Tuning a minibinder against a DinB superfamily protein

The target, a DinB superfamily protein from Bacteroidota: METDDIEVLKYPIGHFEWPEEIFQHVLEGWINDIRHLPTLLEIAVQNLDEAQLLTPYRPGGWNVAQVVHHVADSHINAYTRFKLALTEDNPTIKPYEEGAWAELPDTKQTAINVSNTLLHALHKRWTVLMDNLSPEQWERTFIHPASKKTFKLKEIAGNYAWHGRHHLMHIIRLKERMGW

The starting binder, 64 residues long: MTAREELKAKLVARHAELARKYGPAQGVIVLMDELRRANGGSLTDDQVEILKEIHDEVNRRARR

Backbone model:
């Protein structure tokens, strides 16, 4: 498979575009995307059998089960970073090795409905938090240690609205290609 | 009929068309993708709620 072909499979909705300015209705849309992701992801995967769940979403990529568990792991970290930024002054967050996490036993041996349930609970608390933030709280920040970049929570909301759609589309496009 | 009821009737009808081509379960996925593309990547609250209702009905019928 050519590199350009792999790029399309890896980024079915392109890369997140970091905005210069975030209007309130855009932020509300991102919160709504985060609110609904667990339902949409569950719909996308609920009827897949074991062989389908073990199918990589692209050559060299994670299988569907790993993608589902990764979304849960990623969003646990994102939720934690929200709370750190809201309770500490511009904290440096701890990154994690997502590839290594995807190979751990709980990822490989756990039914995906466990992570679907986790995401429903997590996103409920996460969006209750988001729905109650003041404009000043949305401007709070954290630092990513690898890049040394400072991120506002409102930018991070957009990134994770995209991240959820990004992985949902990995699954939807795989199902389309396979005729599932 | 309310706006929500009109929307549901439209989506149920579209799902029926898609289910004839792709089957009931995959028809829900194709409908979801059609709605996402029409909305610029996102779904409205009503669209998500109605998709879940259709999805649940598909699963109920499959268990019969």
């Amino acid at each position: 498979m050519e590199t350009d072909d792999i790029e399309v499979l890896k980024y079915p909705i392109g890369h997140f575009e970091w905005p210069e300015e975030i209007f309130q209705h855009v932020l509300e849309g991102w919160i709504n995307d985060i609110r609904h992701l667990p339902t949409l992801l569950e719909i996308a995967v609920q009827n897949l059998d074991e062989a389908q769940l073990l199918t990589p979403y692209r050559p060299g990529g994670w299988n569907v089960a790993q993608v589902v568990h990764h979304v849960a792991d990623s969003h646990i970290n994102a939720y934690t970073r929200f709370k750190l930024a809201l309770t500490e002054d511009n904290p440096t967050i701890k990154p994690y090795e997502e590839g290594a996490w995807a190979e751990l036993p709980d990822t490989k041996q756990t039914a995906i409905n466990v992570s679907n349930t986790l995401l429903h609970a997590l996103h409920k608390r996460w969006t209750v938090l988001m729905d109650n933030l003041s404009p000043e709280q949305w401007e709070r920040t954290f630092i990513h240690p690898a890049s040394k970049k400072t991120f506002k929570l409102k930018e991070i909301a957009g990134n994770y609205a995209w991240h959820g759609r990004h992985h949902l589309m990995h699954i939807i496009r795989l199902k389309e290609r396979m005729g599932w | 009929m309310t706006a929500r009821e009109e929307l549901k009737a439209k989506l149920v009808a579209r799902h029926a068309e898609l289910a004839r081509k792709y089957g009931p379960a995959q028809g829900v996925i194709v409908l979801m993708d059609e709605l996402r593309r029409a909305n610029g990547g996102s779904l409205t609250d009503d669209q998500v709620e109605i998709l879940k209702e259709i999805h649940d009905e598909v699963n109920r019928r499959a268990r019969r």

The site is mostly helical, with a hydrophobic patch of target Leu40, Ile43 and Ile172 bordered by polar residues such as Asn32, His36, Gln46 and Arg173. The binder covers it with its second and third helices and the loop between them. All structures and outcomes here come from computation, and none has been checked by experiment. Each round makes changes to the baseline, the best binder so far.

1. Problem: Binder Ala25 grazes target Asn47, Gln26 rests on target Trp180, and Gly41 in the loop brushes target Arg165. What do Ala25Gln, Gln26Arg and Gly41Tyr do together? Solution: The variant is predicted to bind better and becomes the baseline. Gln25 packs against target Asn47, while Arg26 lies on target Gly179 and Trp180 and hydrogen-bonds to the Gly179 backbone. Tyr41 makes only light contact. Arginine's reach may help, but the three changes cannot be separated here.

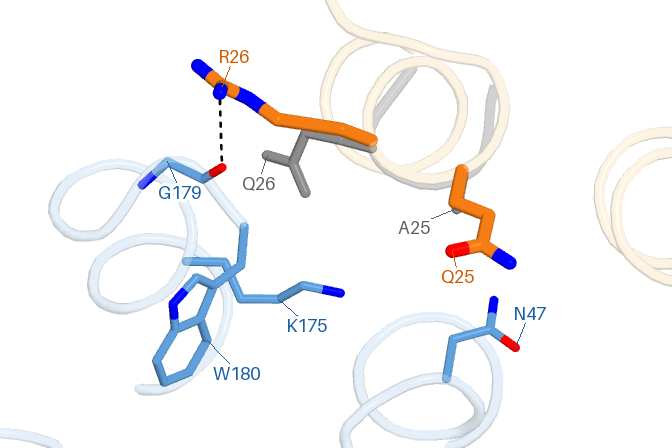
Gln26Arg and Ala25Gln with target Asn47, Gly179 and Trp180, showing old side chains in gray, new ones in orange and target residues in blue. Dashes in these pictures mark polar contacts in a single prediction; only those that persist from model to model count as bonds in the text.

2. Problem: Gln25 and Arg26 hold the contacts just described, and Ser42 in the loop hydrogen-bonds to target Asp33. What follows from Gln25His, Arg26Gly and Ser42Lys? Solution: The predicted loss is large, so the baseline stays. No reliable pose emerges, leaving no contacts to interpret, though removing two hydrogen-bonding side chains is a plausible cause.

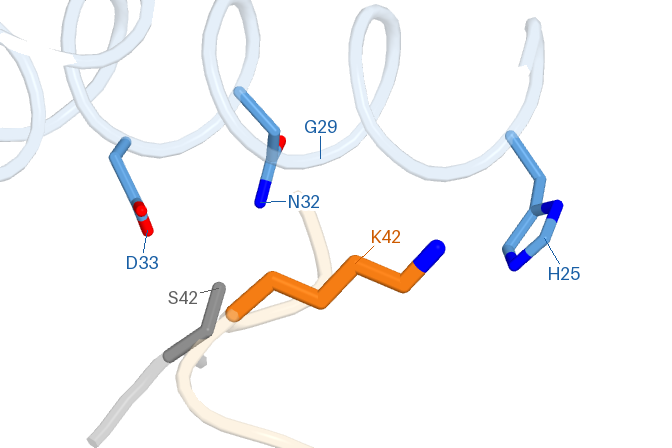
Ser42Lys with target His25, Gly29, Asn32 and Asp33.

3. Problem: Val28 in the second helix skims target Ile43, and Val48 in the third sits against target His36, Thr39 and Leu40. How do Val28Phe and Val48Leu fare? Solution: The calculation strongly disfavors the pair, which is dropped. The binder docks differently, and neither new residue keeps a steady contact. The original fit probably lacks room for one or both larger side chains.

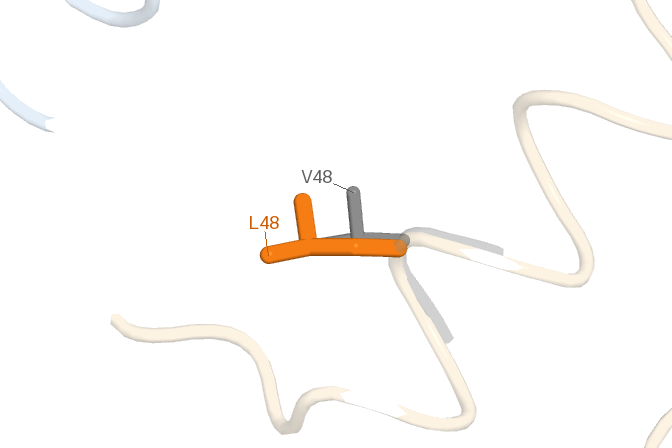
Val48Leu, with the two binders superimposed.

4. Problem: Binder Asp33 touches target Ile172 and forms a salt bridge with Arg173, while binder His55 touches target Ile43 and hydrogen-bonds to Gln46. What happens with Asp33Val and His55Val? Solution: This design is predicted to bind worse and is set aside. Both valines keep the hydrophobic contacts, but neither can make the polar ones. Either missing interaction could explain the loss.

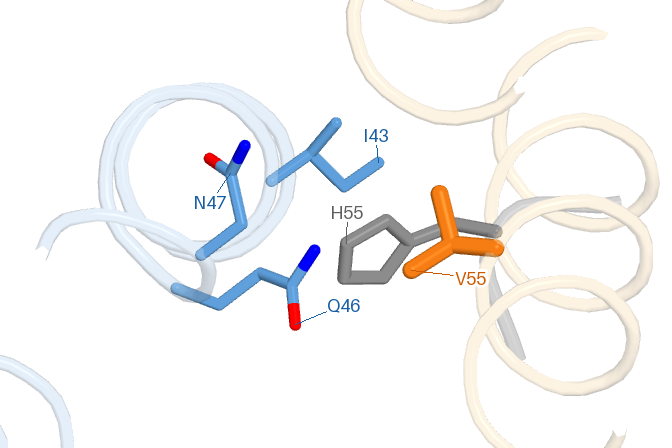
His55Val with target Ile43, Gln46 and Asn47.

5. Problem: Asp45, early in the third helix, hydrogen-bonds to target His36. What does Asp45Ser do? Solution: It brings a predicted gain and joins the baseline. Ser45 bonds to both Asn32 and His36 of the target. Elsewhere, Tyr41 settles onto target Ile13 and Met169, and Arg36 onto target Ile172. A small, neutral hydroxyl can donate and accept hydrogen bonds, and may let this region sit closer.

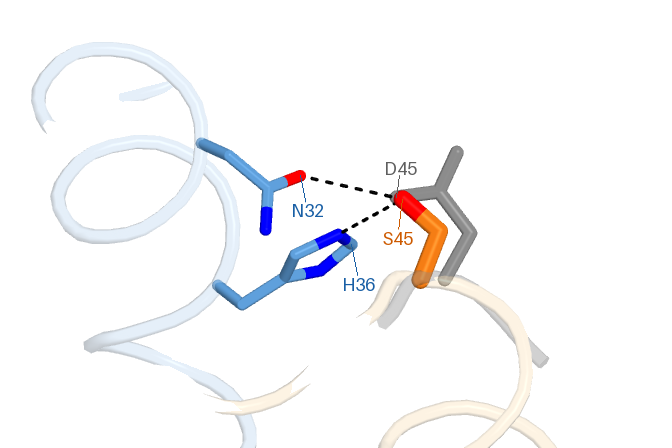
Asp45Ser with target Asn32 and His36.

6. Problem: Arg26 holds target Gly179 and Trp180, Tyr41 covers target Ile13 and Met169, and Lys52 in the third helix lies along target Thr39 and Ile43. What comes of Arg26Gln, Tyr41Gly and Lys52Ala? Solution: The variant is predicted to bind far worse and is discarded. It cannot be placed on the target with confidence. Trimming three contacts at once may remove too much, but each one's share is unknown.

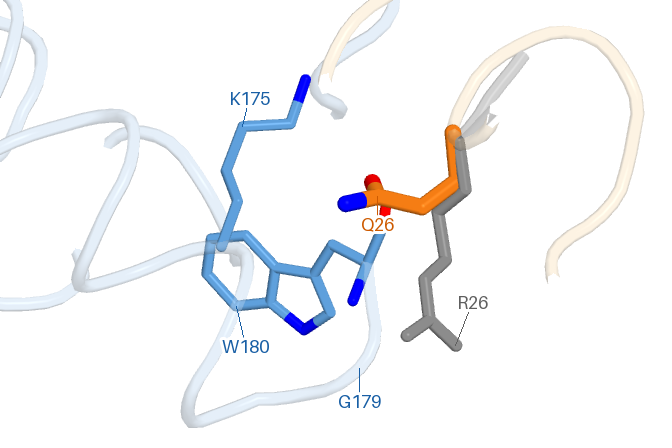
Arg26Gln, overlaid on the earlier pose, with target Lys175, Gly179 and Trp180.

7. Problem: In the loop, Gly40 brushes target Arg165, and Tyr41 rests on target Ile13 and Met169. How do Gly40Trp and Tyr41Glu compare? Solution: They give a predicted loss, and the baseline stands. Trp40 finds no steady partner, and Glu41 only grazes target Ile13 and Arg165. The loop may need glycine's flexibility, or a carboxylate may suit this partly hydrophobic spot poorly.

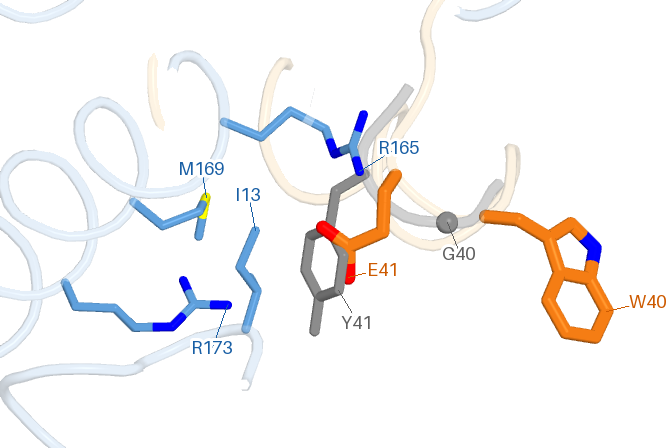
Tyr41Glu and Gly40Trp with target Ile13, Arg165, Met169 and Arg173.

8. Problem: Arg26 lies against target Gly179 and Trp180 and bonds to the Gly179 backbone. What is the effect of Arg26Lys? Solution: Lysine is disfavored by the calculation, so arginine stays. Lys26 still touches Trp180 but loses Gly179. Since the charge is unchanged, the difference probably lies in arginine's flat guanidinium group, which can pack and donate hydrogen bonds at once.

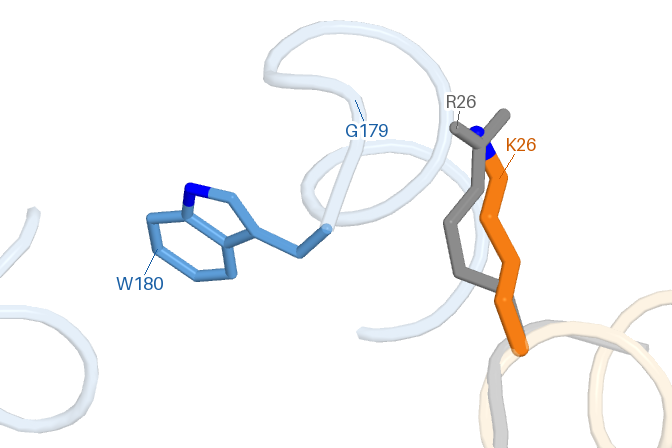
Arg26Lys with target Gly179 and Trp180.

9. Problem: Binder Asp33 meets target Ile172 and Arg173, Ser45 bonds to target Asn32 and His36, and Leu51 skims target Leu40 and Ile43. What about Asp33Glu, Ser45Pro and Leu51Asp? Solution: A large predicted loss rules the set out. The pose shifts, putting Glu33 on target Leu40 and leaving Pro45 and Asp51 without steady partners. Proline removes the bonding hydroxyl, and a charge replacing Leu51 may unsettle the third helix.

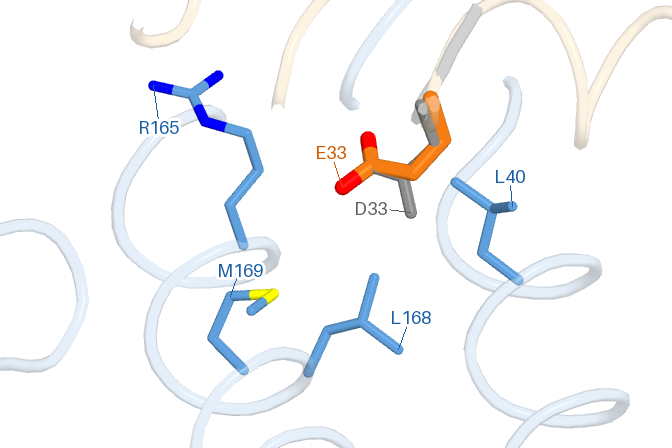
Asp33Glu, with the binders superimposed, beside target Leu40, Arg165, Leu168 and Met169.

10. Problem: With Arg26 still on target Gly179 and Trp180, what does Arg26Gly do alone? Solution: It is predicted to bind far worse and is not kept. Gly26 makes no lasting contact. The loss exceeds that with lysine, plausibly because the Trp180 packing also goes and glycine tends to weaken helices. This change could be enough to explain round 2.

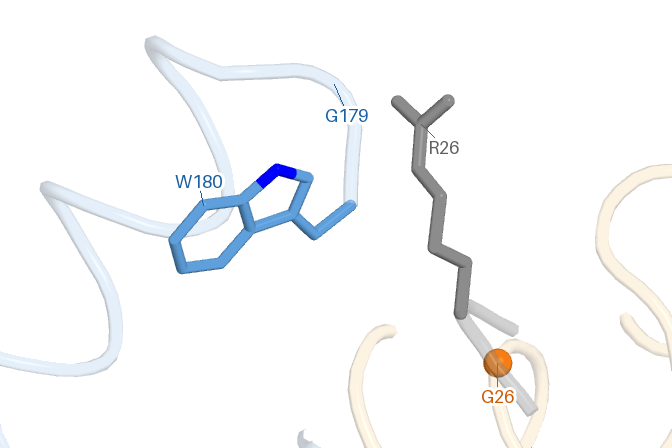
Arg26Gly with target Gly179 and Trp180.

11. Problem: The ring of Tyr41 lies on target Ile13 and Met169. How does Tyr41Arg fare? Solution: Predicted binding is about the same, and the baseline keeps tyrosine. Arg41 has no steady target contact, which suggests that the ring's packing adds little. The loss in round 7 therefore more likely reflects the glutamate or the change at position 40.

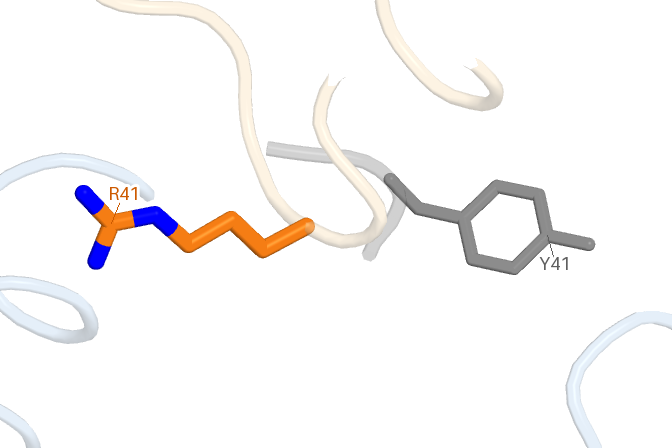
Tyr41Arg, with the two binders superimposed.

12. Problem: Along the second helix, Arg26 holds target Gly179 and Trp180, Arg36 leans on target Leu168 and Ile172, and Arg37 sits near the like charge of target Arg173. What results from Arg26Glu, Arg36Val and Arg37Glu? Solution: The set is strongly disfavored by the calculation and is dropped. Glu37 gains a salt bridge to target Arg173 and Val36 touches target Met169, but Glu26 keeps only Trp180. Glutamate cannot donate the hydrogen bond to Gly179, so position 26 is a likely contributor.

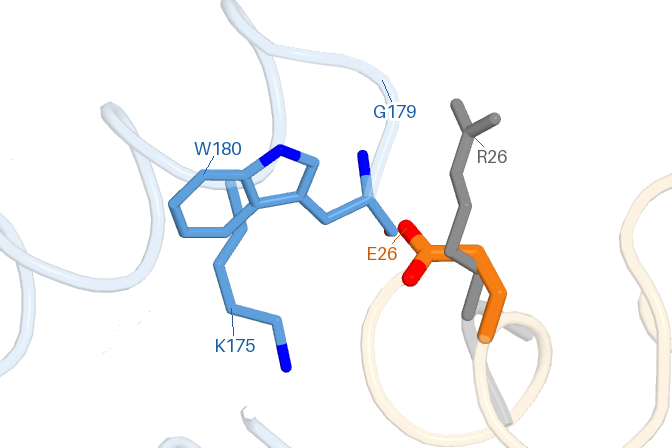
Arg26Glu with target Lys175, Gly179 and Trp180.

13. Problem: Gln25 packs against target Asn47. What does Gln25Glu do? Solution: The prediction is essentially unchanged, and glutamine stays. Glu25 only brushes Asn47, so this contact appears to matter little.

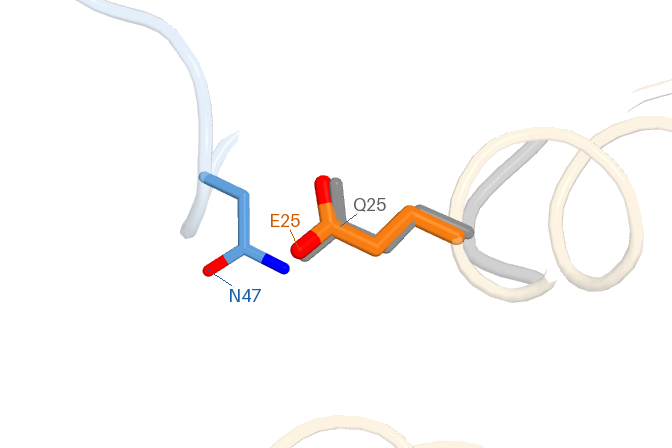
Gln25Glu with target Asn47.

14. Problem: Arg26 meets target Gly179 and Trp180, Met32 covers target Leu40 and Ile43, and Arg36 lies on target Leu168 and Ile172. How do Arg26Trp, Met32Ala and Arg36Tyr fare? Solution: The design is predicted to bind far worse, leaving the baseline in place. No dependable pose is found. Losing arginine's hydrogen bond and methionine's hydrophobic cover could both matter, but no change is isolated.

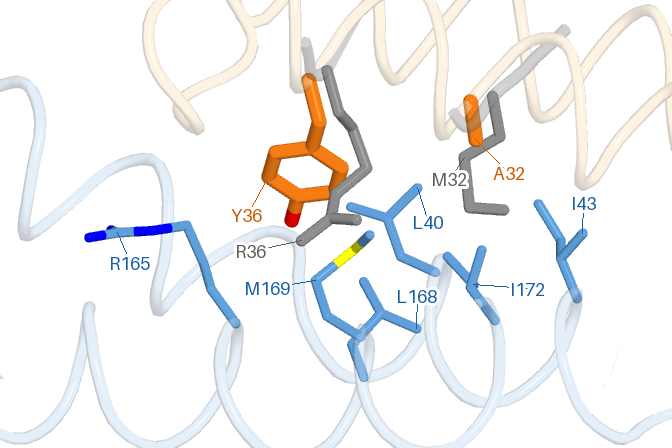
Arg36Tyr and Met32Ala with target Leu40, Ile43, Leu168, Met169 and Ile172.

15. Problem: Arg36 rests on target Leu168 and Ile172, while His55 touches target Ile43 and bonds to Gln46. What follows from Arg36Met and His55Asn? Solution: The calculation favors the pair, which enters the baseline. Met36 only grazes target Leu168 and Met169, and Asn55 keeps both of histidine's contacts. Tyr41 gains a hydrogen bond to target Arg173, and binder Asn59 switches its bond from target Asn47 to Gln46. Removing a positive charge near target Arg165 and Arg173 may help, as may the compact amide at 55, but neither is tested alone.

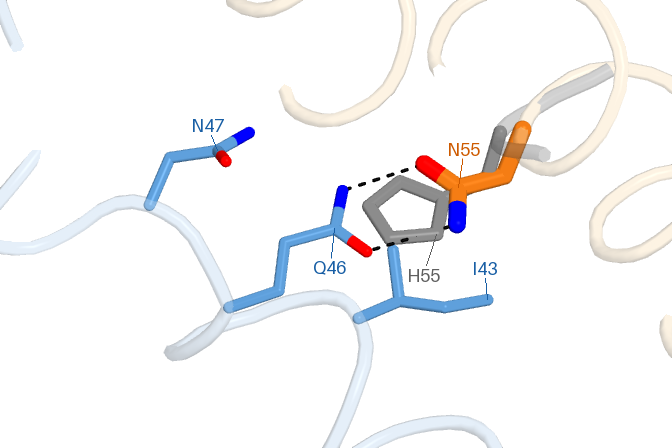
His55Asn with target Ile43, Gln46 and Asn47.

16. Problem: Ile29 touches target Ile43 and Lys175. Binder Asp33 meets target Ile172 and Arg173, close to the like charge of Glu176, and Asn55 contacts target Ile43 and Gln46. What do Ile29Leu, Asp33Ala and Asn55Ser do? Solution: There is no clear predicted gain or loss, so the baseline holds. Leu29 packs against target Ile172 and Lys175, Ala33 gives up the salt bridge, and Ser55 keeps both contacts. Unless the changes offset each other, the bridge is dispensable, which points to the lost Gln46 bond as the cost in round 4.

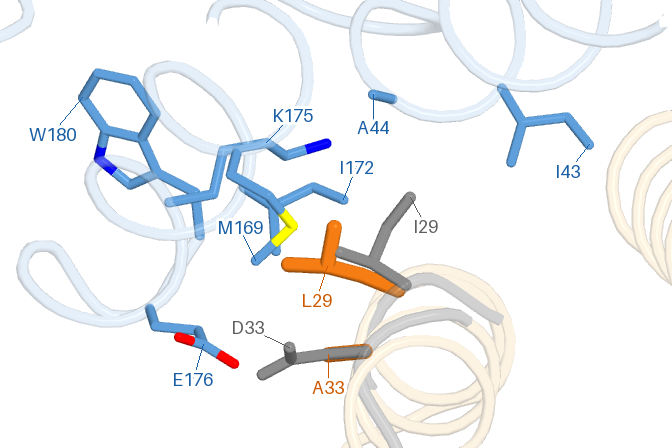
Ile29Leu and Asp33Ala with target Ile43, Ile172, Lys175 and Glu176.

17. Problem: Arg37 forms a salt bridge with target Glu176 while sitting near target Arg173. What is the effect of Arg37Gln? Solution: Predicted binding stays about level, and arginine is retained. Gln37 only skims Arg173. An attraction and a repulsion disappear together and may roughly cancel.

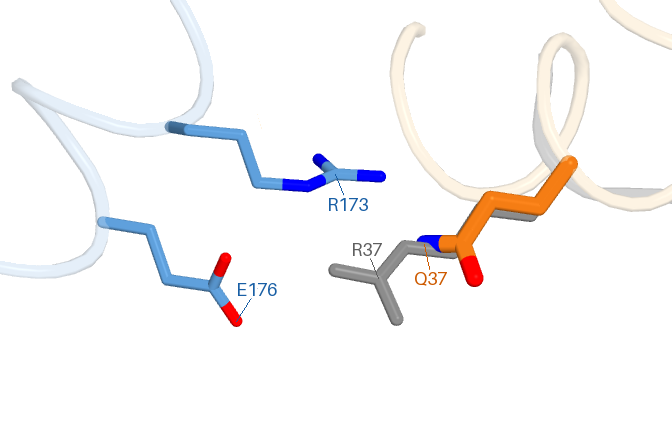
Arg37Gln with target Arg173 and Glu176.

The best design comes from round 15 and is predicted to bind far better than the start, with a confidently modelled interface. It carries Ala25Gln, Gln26Arg, Arg36Met, Gly41Tyr, Asp45Ser and His55Asn.

Its sequence: MTAREELKAKLVARHAELARKYGPQRGVIVLMDELMRANGYSLTSDQVEILKEINDEVNRRARR

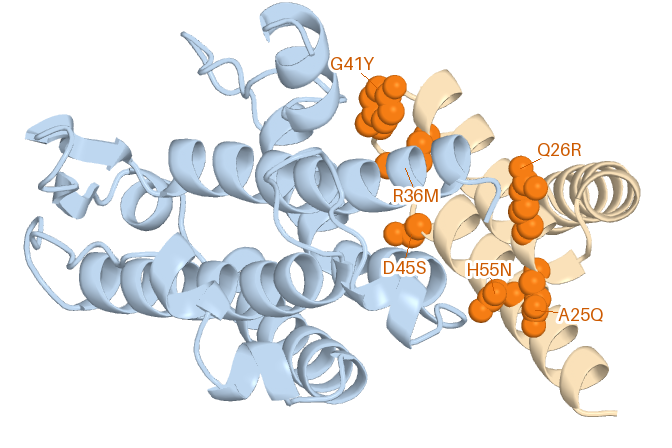
The final complex, with the target in pale blue, the binder in pale orange and side chains that differ from the start as orange spheres.

Against this target, the predictions favor a hydrophobic center with hydrogen bonds around it. Binder Ile29, Met32, Leu43 and Val48 cover target Leu40 and Ile43, though none is varied alone. The clearest preferences are for arginine at 26, bonding to the backbone of target Gly179 and Trp180, and serine over aspartate at 45, bonding to target Asn32 and His36. Position 55 appears to want a polar side chain that reaches target Gln46, and asparagine there is favored together with methionine at 36.

Binder positions 25, 37 and 41 each tolerate a substitution, and the salt bridges seem to count for little. The calculation disfavors every design that replaces Arg26, even with lysine. It also disfavors, as combinations, enlarging binder Val28 and Val48, placing tryptophan and glutamate at 40 and 41, and the sets containing Met32Ala, Lys52Ala, or Ser45Pro with Leu51Asp.